User: My target is a lysozyme inhibitor LprI family protein from an unclassified Anaerobiospirillum, possibly just one domain of it.

Target sequence: MKKIICAAVCGAALFSASASSAELSAAYQKCLDESGGVTAAMLDCVVTESEIQDKELNRIYGLLMKSPDVEQATKDKIKAHQRAWIKYRNSAYEVFQTIEGTMYRFSGAENDLQILVRQVTFLESIAYSTGVLQ

Starting minibinder: MKREIKEYRAKMLINIFEKVLKDLFEERKKAIEEGASKERIESLSSQIKLIERRHRKYKRILRAL

Backbone model:
Amino acid sequence: MKKIICAAVCGAALFSASASSAELSAAYQKCLDESGGVTAAMLDCVVTESEIQDKELNRIYGLLMKSPDVEQATKDKIKAHQRAWIKYRNSAYEVFQTIEGTMYRFSGAENDLQILVRQVTFLESIAYSTGVLQ
Amino acid sequence: MKREIKEYRAKMLINIFEKVLKDLFEERKKAIEEGASKERIESLSSQIKLIERRHRKYKRILRAL
């Protein structure tokens, strides 16, 4: 009974999630579900999804840098932010490099994927604000 | 910028894969020494092959940068 109520709450979360953020692909969740908790298979799911999200990041960044609807001063700030984000991402992974154990190897890769997804979301919000995306 | 992101990703993943492979090789060695089932040893070998394939891909990507 209580687990069905959680499903109804998930329905409400769908309306809020779809409005403002990049999402992990449906294939990612299916990949994890099929992994059977096997670390190598879960890591492969993360790697596959990271490839998708990296392409999306580069696509949106390219649209922003090439758009005549984005002022040059704004492009310069986005570029500076993206460089700072790369440094942030590097330093975040350095923390996980100091943690031992196979479980932390997956956690490090998954955390890096989450950082990447959040950055895709950030660039999407800029793209919507500037009219680059509809 | 795209090159920097690609280089970071390759280096990060190569580091992870090498650590995972080390763990898997040790786990398979122990499993063999302890007389684990054929299914267990084959599962470990399949995991090693999966990670080795990914490792080779990202090593090639890094060398091409």
């Amino acid at each position: 009974m209580k687990k069905i109520i959680c499903a109804a709450v998930c329905g409400a979360a769908l309306f809020s999630a779809s409005a403002s953020s990049a999402e992990l692909s449906a294939a990612y969740q299916k990949c994890l579900d099929e992994s059977g908790g096997v670390t190598a298979a879960m890591l492969d799911c993360v790697v596959t999804e990271s490839e998708i999200q990296d392409k999306e990041l580069n696509r949106i960044y390219g649209l922003l840098m090439k758009s005549p609807d984005v002022e040059q001063a704004t492009k310069d700030k986005i570029k500076a932010h993206q460089r700072a984000w790369i440094k942030y991402r590097n330093s975040a992974y350095e923390v996980f490099q100091t943690i031992e154990g196979t479980m932390y190897r997956f956690s490090g890769a998954e955390n890096d994927l989450q950082i990447l997804v959040r950055q895709v979301t950030f660039l999407e919000s800029i793209a919507y604000s500037t009219g680059v995306l509809q | 910028m795209k090159r920097e992101i690609k280089e970071y990703r390759a280096k990060m993943l190569i580091n992870i894969f090498e650590k995972v492979l080390k763990d898997l090789f040790e786990e398979r060695k122990k499993a063999i020494e302890e007389g684990a089932s054929k299914e267990r040893i084959e599962s470990l070998s399949s995991q090693i092959k999966l990670i080795e394939r990914r490792h080779r891909k990202y090593k090639r990507i890094l060398r091409a940068l």

Where is the site?

Expert: It is a mostly helical surface, with hydrophobic residues such as the target's Leu43, Val47 and Ile86 among polar and charged ones. The binder approaches with two helices. All structures and outcomes here are computed predictions, with no binding measurements behind them. Mutated positions are always the binder's, and the partners they touch are the target's.

User: What does mutating lysine 2 to glutamate do?

Expert: Lys2, early in the first helix, rests against Asn58. The variant ranks about the same and is not kept. Glutamate makes the same contact, so charge seems unimportant here.

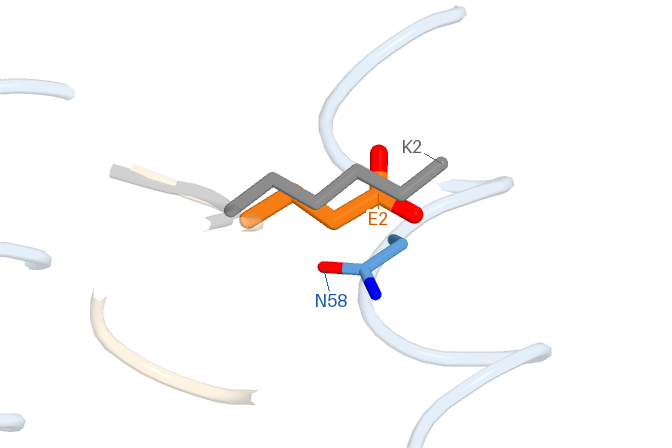
Lysine 2 to glutamate beside Asn58, with the old side chain gray, the new one orange and target residues blue. These views use one predicted model apiece and draw its polar contacts as dashes; the text counts only contacts that most of the models share.

User: And isoleucine 5 to threonine, with aspartate 23 to glutamate?

Expert: Ile5 touches Ile86, while Asp23 hydrogen-bonds to Thr102 and forms a salt bridge with Arg105. This variant ranks better and becomes the parent sequence. Thr5 hydrogen-bonds to Asp54 and Asn58, the binder's Lys2 backbone also bonds to Asn58, and Glu23 keeps aspartate's partners. The new hydroxyl plausibly suits this polar patch, though the pairing leaves credit uncertain.

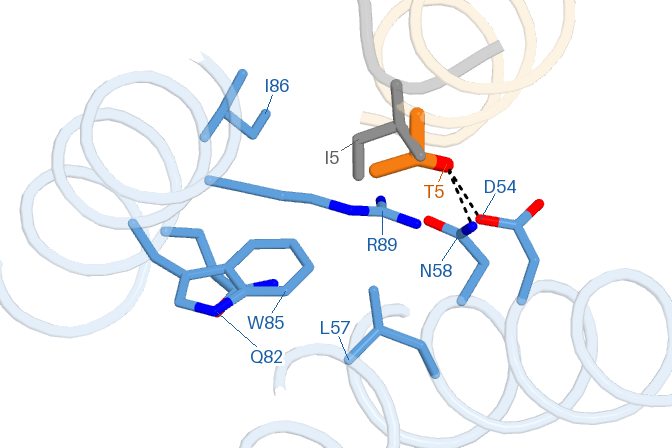
Isoleucine 5 to threonine near Asp54, Asn58 and Ile86.

User: What about leucine 13 to phenylalanine?

Expert: Leu13, midway along the first helix, contacts Val47. The mutation is predicted to be advantageous and joins the parent sequence. Phenylalanine reaches Val46 and Ser50 as well, probably covering more of this largely nonpolar patch.

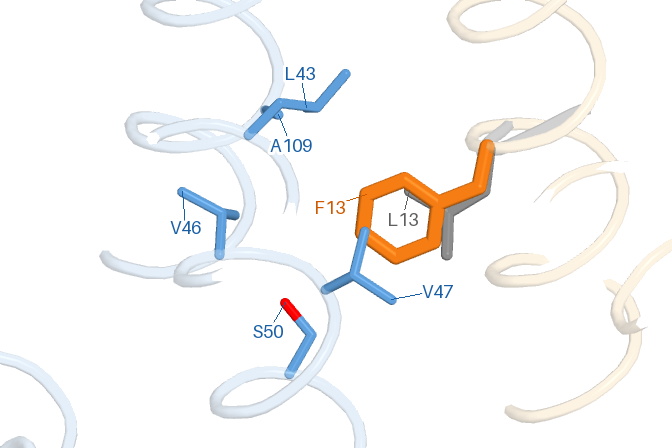
Leucine 13 to phenylalanine near Val46, Val47 and Ser50.

User: Methionine 1 to lysine, with threonine 5 to leucine?

Expert: Met1 lies against Tyr61, Gln82 and Ile86; Thr5 bonds to Asp54 and Asn58. The variant ranks far worse. Lys1 finds no stable partner, Leu5 touches only Ile86, and the binder's backbone bond to Asn58 disappears. Lost packing and lost hydrogen bonds may both contribute.

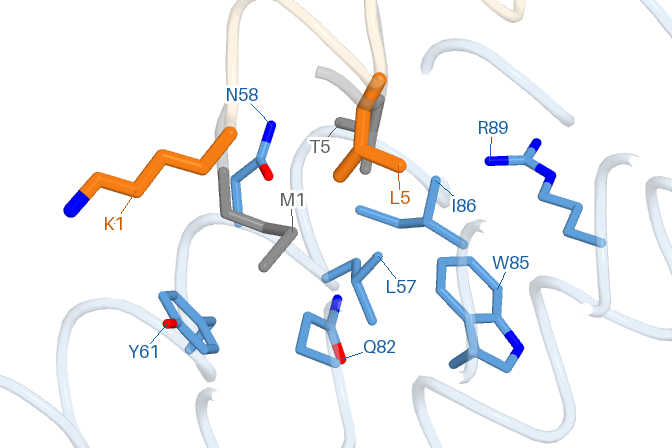
Threonine 5 to leucine and methionine 1 to lysine near Asn58, Tyr61 and Ile86.

User: How about threonine 5 to isoleucine, with asparagine 15 to aspartate?

Expert: Thr5 bonds to Asp54 and Asn58, and Asn15 to Tyr93. Together these mutations are predicted to be damaging. Asp15 bonds to Tyr93 and Gln97, but Ile5 only leans against Asp54 and Ile86, making the missing hydroxyl the likelier cause.

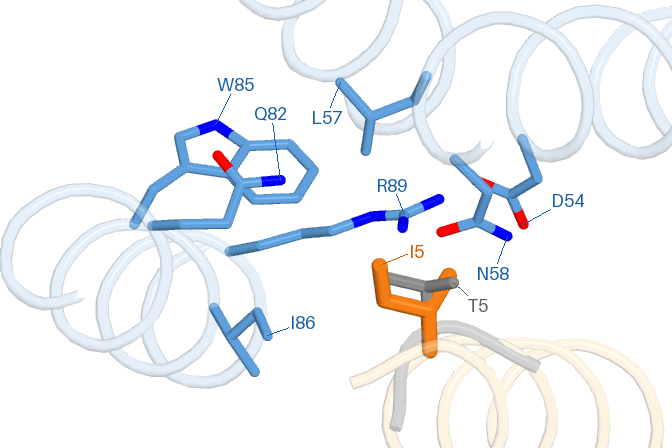
Threonine 5 to isoleucine near Asp54, Asn58 and Ile86.

User: Lysine 2 to glutamate, with arginine 9 to methionine?

Expert: Lys2 bonds to Asn58 through its backbone; Arg9 lies along Ser50 and Glu51 and forms a salt bridge with Asp54. The pair is predicted to be tolerated, and the parent sequence stays. Glu2 keeps the backbone bond and Met9 still touches Ser50 and Asp54, so the salt bridge looks dispensable.

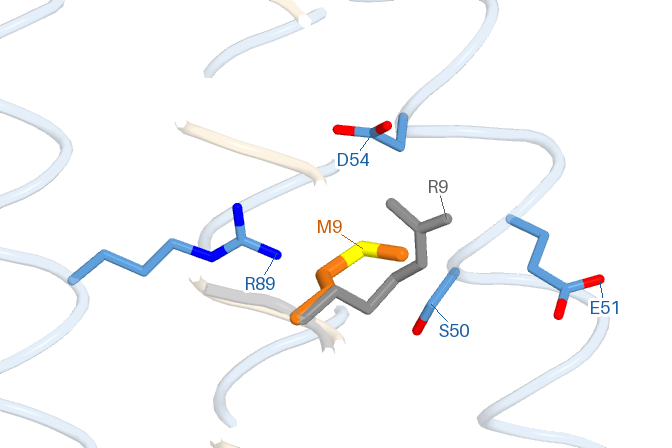
Arginine 9 to methionine near Ser50, Glu51 and Asp54.

User: Tyrosine 8 to histidine, with lysine 57 to glutamate?

Expert: Tyr8 contacts Asn90 and bonds to Asp112 and the Arg89 backbone. Lys57, on the second helix, forms a salt bridge with Glu51. The variant ranks better, and both mutations enter the parent sequence. His8 hydrogen-bonds to Arg89, Asn90 and Asp112. Glu57 sits near the like-charged Glu51, but the binder's Arg54 regains a salt bridge to that residue. Either rearrangement could be responsible.

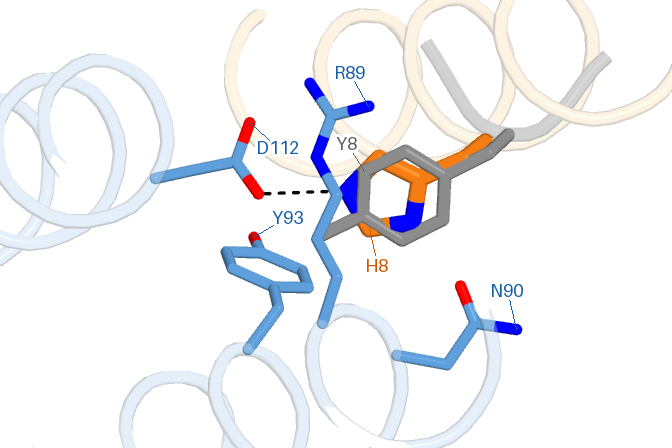
Tyrosine 8 to histidine near Arg89, Asn90 and Asp112.

User: Methionine 1 to asparagine, with glutamate 57 to histidine?

Expert: Met1 covers Tyr61, Gln82 and Ile86, and Glu57 neighbors Glu51. The result ranks worse. Asn1 bonds to Asn58 and Gln82 but leaves Ile86, the binder's backbone bond to Asn58 goes, and His57 only grazes Glu51. New polar contacts may not make up for methionine's hydrophobic ones.

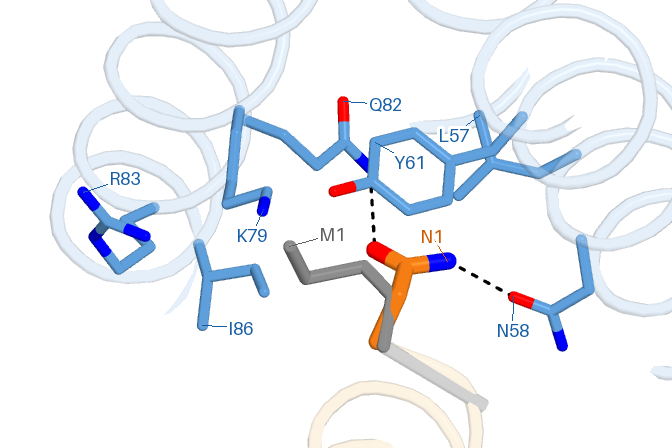
Methionine 1 to asparagine near Asn58, Tyr61, Gln82 and Ile86.

User: What if glutamate 23 to aspartate comes alone?

Expert: Glu23 engages Thr102 and Arg105. Reverting it leaves the ranking essentially unchanged, and glutamate stays. Aspartate keeps the hydrogen bond and salt bridge, suggesting that the earlier gain came from Thr5.

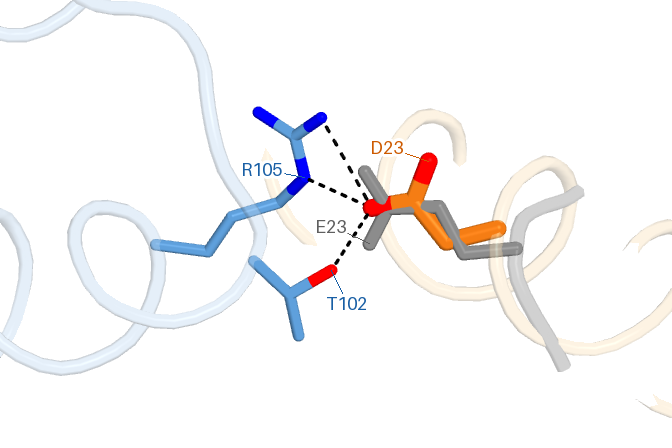
Glutamate 23 to aspartate beside Thr102 and Arg105.

User: Arginine 9 to glutamine?

Expert: Arg9 touches Ser50 and Glu51 and pairs with Asp54. Glutamine is predicted to be tolerated but is not adopted. It contacts Ser50 and Asp54 and bonds to Arg89, again implying that no positive charge is needed.

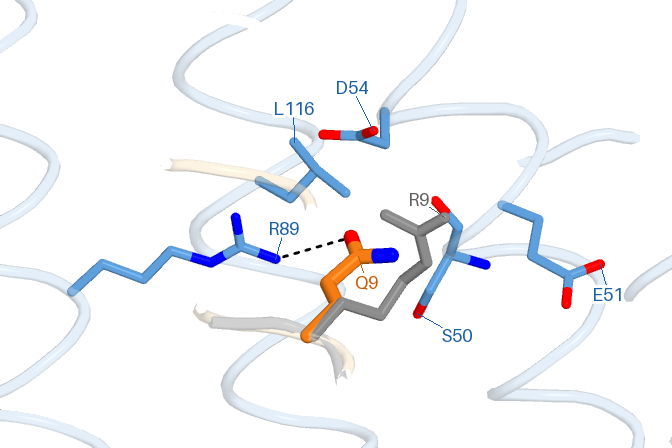
Arginine 9 to glutamine near Ser50, Asp54 and Arg89.

User: Asparagine 15 to lysine?

Expert: Asn15 hydrogen-bonds to Tyr93. The variant ranks level with the parent sequence, which stands. Lysine merely brushes Gln97, so the bond to Tyr93 apparently adds little.

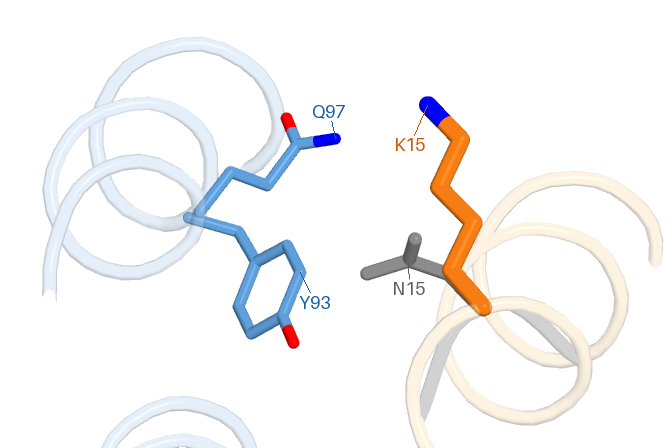
Asparagine 15 to lysine near Tyr93 and Gln97.

User: Glutamate 4 to aspartate?

Expert: Glu4 hardly reaches Ile86. The mutation makes no real difference and is left out. Aspartate does contact Ile86, but a carboxylate probably gains little from a hydrophobic neighbor.

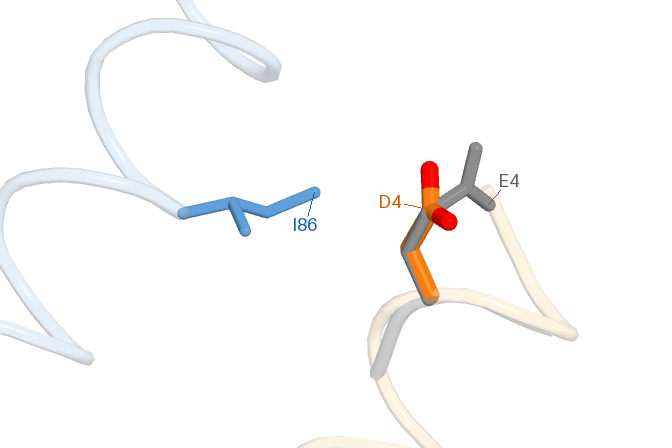
Glutamate 4 to aspartate beside Ile86.

User: Threonine 5 to glutamine, with asparagine 15 to serine?

Expert: Thr5 bridges Asp54 and Asn58, while Asn15 bonds to Tyr93. This combination ranks worse. Gln5 bonds only to Asn58, the binder's backbone bond there is lost, and Ser15 just skims Gln97. Since position 15 accepts lysine, glutamine is the likelier problem, perhaps being too long for threonine's role.

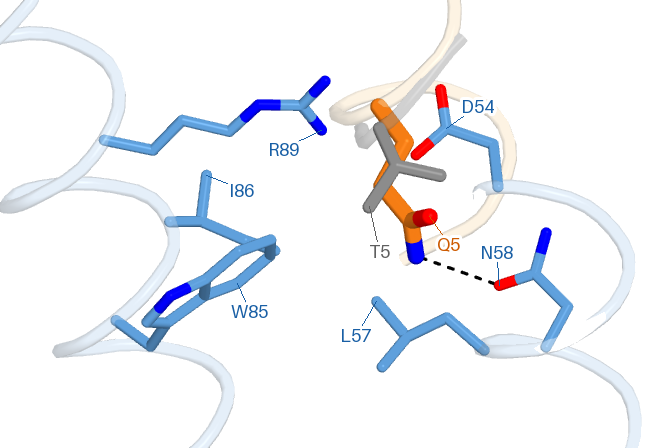
Threonine 5 to glutamine near Asp54 and Asn58.

User: Histidine 8 to tyrosine, with asparagine 15 to tyrosine?

Expert: His8 bonds to Arg89, Asn90 and Asp112, and Asn15 to Tyr93. The ranking holds steady, so the parent sequence remains. Tyr8 contacts histidine's partners and keeps the bond to Asp112, while Tyr15 rests on Tyr93 and Gln97. Either ring seems workable at position 8, so histidine cannot clearly claim the earlier gain.

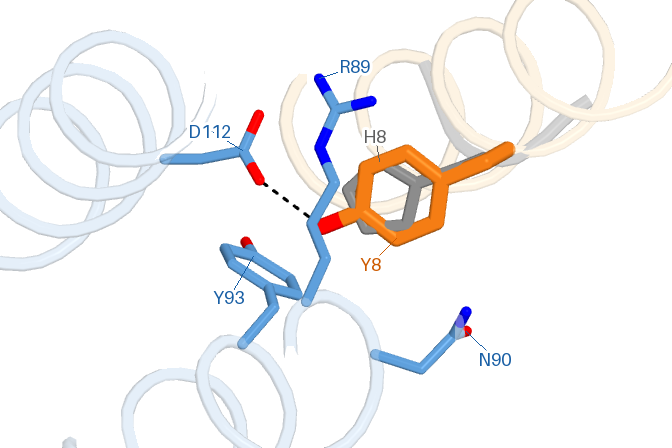
Histidine 8 to tyrosine near Arg89, Asn90 and Asp112.

User: Glutamate 23 to lysine?

Expert: Glu23 bonds to Thr102 and pairs with Arg105. The charge reversal is predicted to be tolerated, though it is not carried forward. Lys23 has no lasting target contact, so this salt bridge also appears optional.

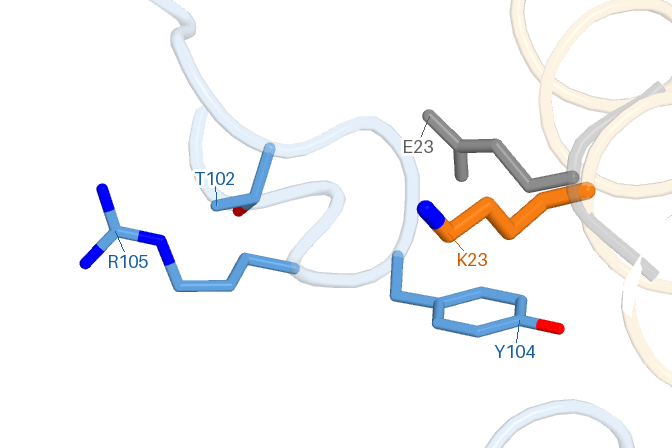
Glutamate 23 to lysine near Thr102 and Arg105.

User: Phenylalanine 13 to methionine, with isoleucine 16 to tyrosine?

Expert: Phe13 covers Val46, Val47 and Ser50; Ile16 sits among Leu43, Tyr93 and Ala109. The variant is predicted to be severely damaging. The binder shifts: Met13 moves to Tyr93, Tyr16 trades Ala109 for Gln97, and the binder's Thr5 loses its bond to Asp54. Tyrosine may be too bulky, or phenylalanine's ring may be missed.

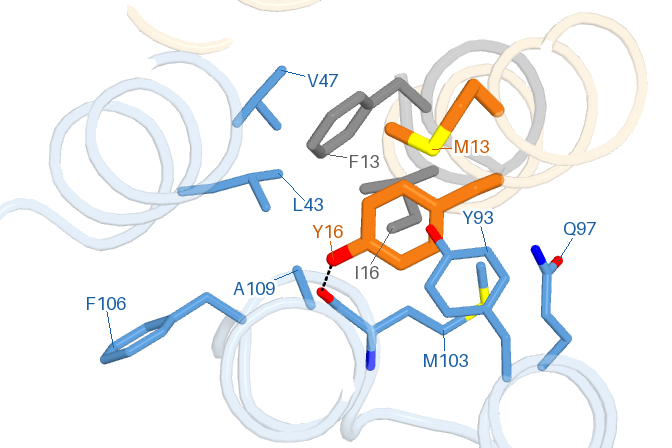
Isoleucine 16 to tyrosine and phenylalanine 13 to methionine near Leu43, Val47 and Tyr93.

User: Histidine 8 to lysine, with asparagine 15 to alanine?

Expert: His8 engages Arg89, Asn90 and Asp112; Asn15 bonds to Tyr93. This variant ranks far worse. Lys8 touches Asn90 and pairs with Glu94, Ala15 makes no steady contact, and the binder's Thr5 no longer bonds to Asp54 or Asn58. Given position 15's tolerance elsewhere, losing the ring at position 8 is the likelier cause.

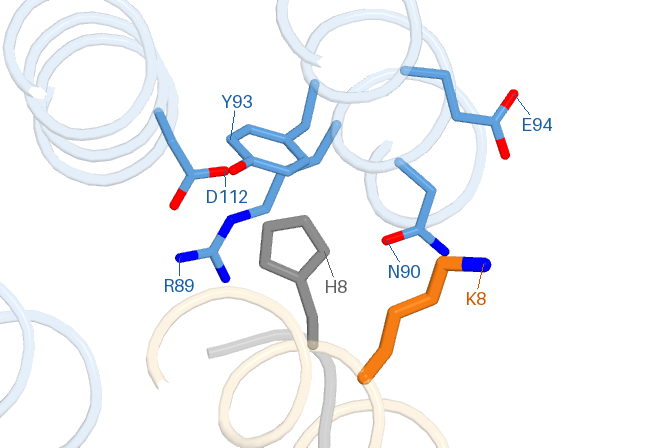
Histidine 8 to lysine near Arg89, Asn90, Glu94 and Asp112.

User: Methionine 1 to leucine, with isoleucine 51 to glutamine?

Expert: Met1 contacts Tyr61, Gln82 and Ile86, and Ile51, on the second helix, meets Ala40. The pair is predicted to be very damaging. Both replacements keep those partners, although the binder's backbone bond to Asn58 vanishes. The contacts do not explain so large a drop.

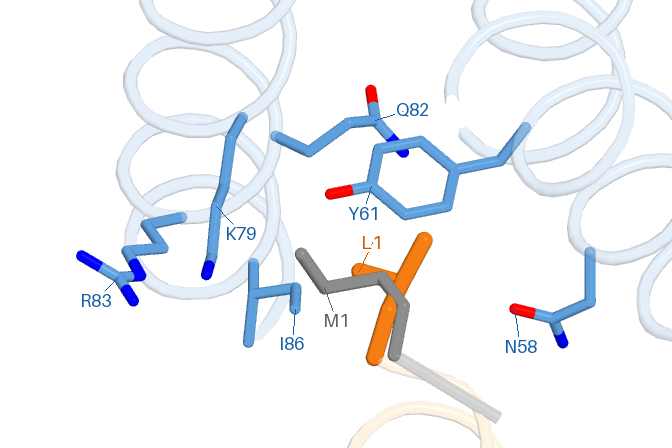
Methionine 1 to leucine near Tyr61, Gln82 and Ile86.

User: Glutamine 47 to arginine, with isoleucine 51 to tyrosine?

Expert: Gln47 touches Val38 and Ala40, and Ile51 also meets Ala40. The variant ranks far worse. Arg47 loses Val38, while Tyr51 reaches Leu43 and bonds to the Ala40 backbone. The binder's Leu50 leaves Ala40 and its Ile16 leaves Ala109, so the larger side chains may disturb neighboring packing.

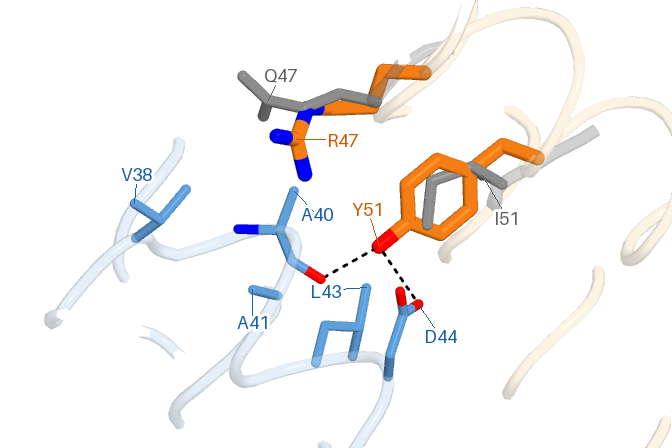
Isoleucine 51 to tyrosine and glutamine 47 to arginine near Val38, Ala40 and Leu43.

User: Which design is best overall?

Expert: The parent sequence carrying Thr5, His8, Phe13, Glu23 and Glu57. It ranks far better than the start, with a confidently predicted interface.

Final sequence: MKRETKEHRAKMFINIFEKVLKELFEERKKAIEEGASKERIESLSSQIKLIERRHREYKRILRAL

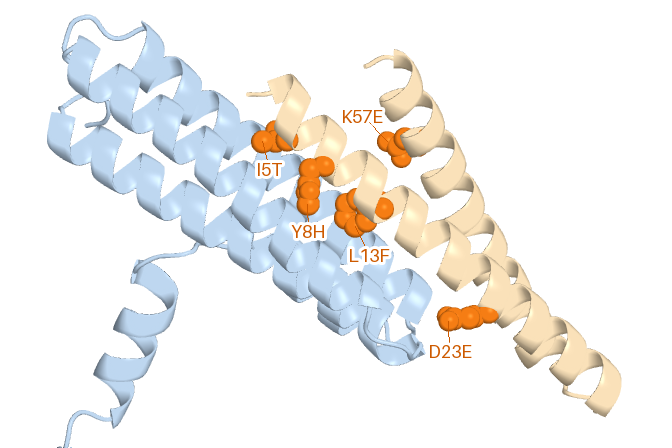
The final complex, target pale blue and binder pale orange, with side chains that differ from the start as orange spheres.

User: What does this target want from a binder?

Expert: The predictions favor phenylalanine at binder position 13 over the target's Val46 and Val47, the clearest single gain, and a small hydrogen-bonding threonine at 5 facing Asp54 and Asn58. They also favor a polar ring at 8 beside Arg89, Asn90 and Asp112, methionine at 1 against Tyr61 and Ile86, and compact hydrophobic residues at 16 and 51, near Leu43 and Ala40, though that evidence comes from paired mutations.

Binder positions 2, 4, 9, 15 and 23 accept substitutions, and the salt bridges from 9 and 23 appear expendable. The predictions argue against longer or nonpolar side chains at 5, lysine at 8, replacing Met1, and extra bulk at 16, 47 or 51.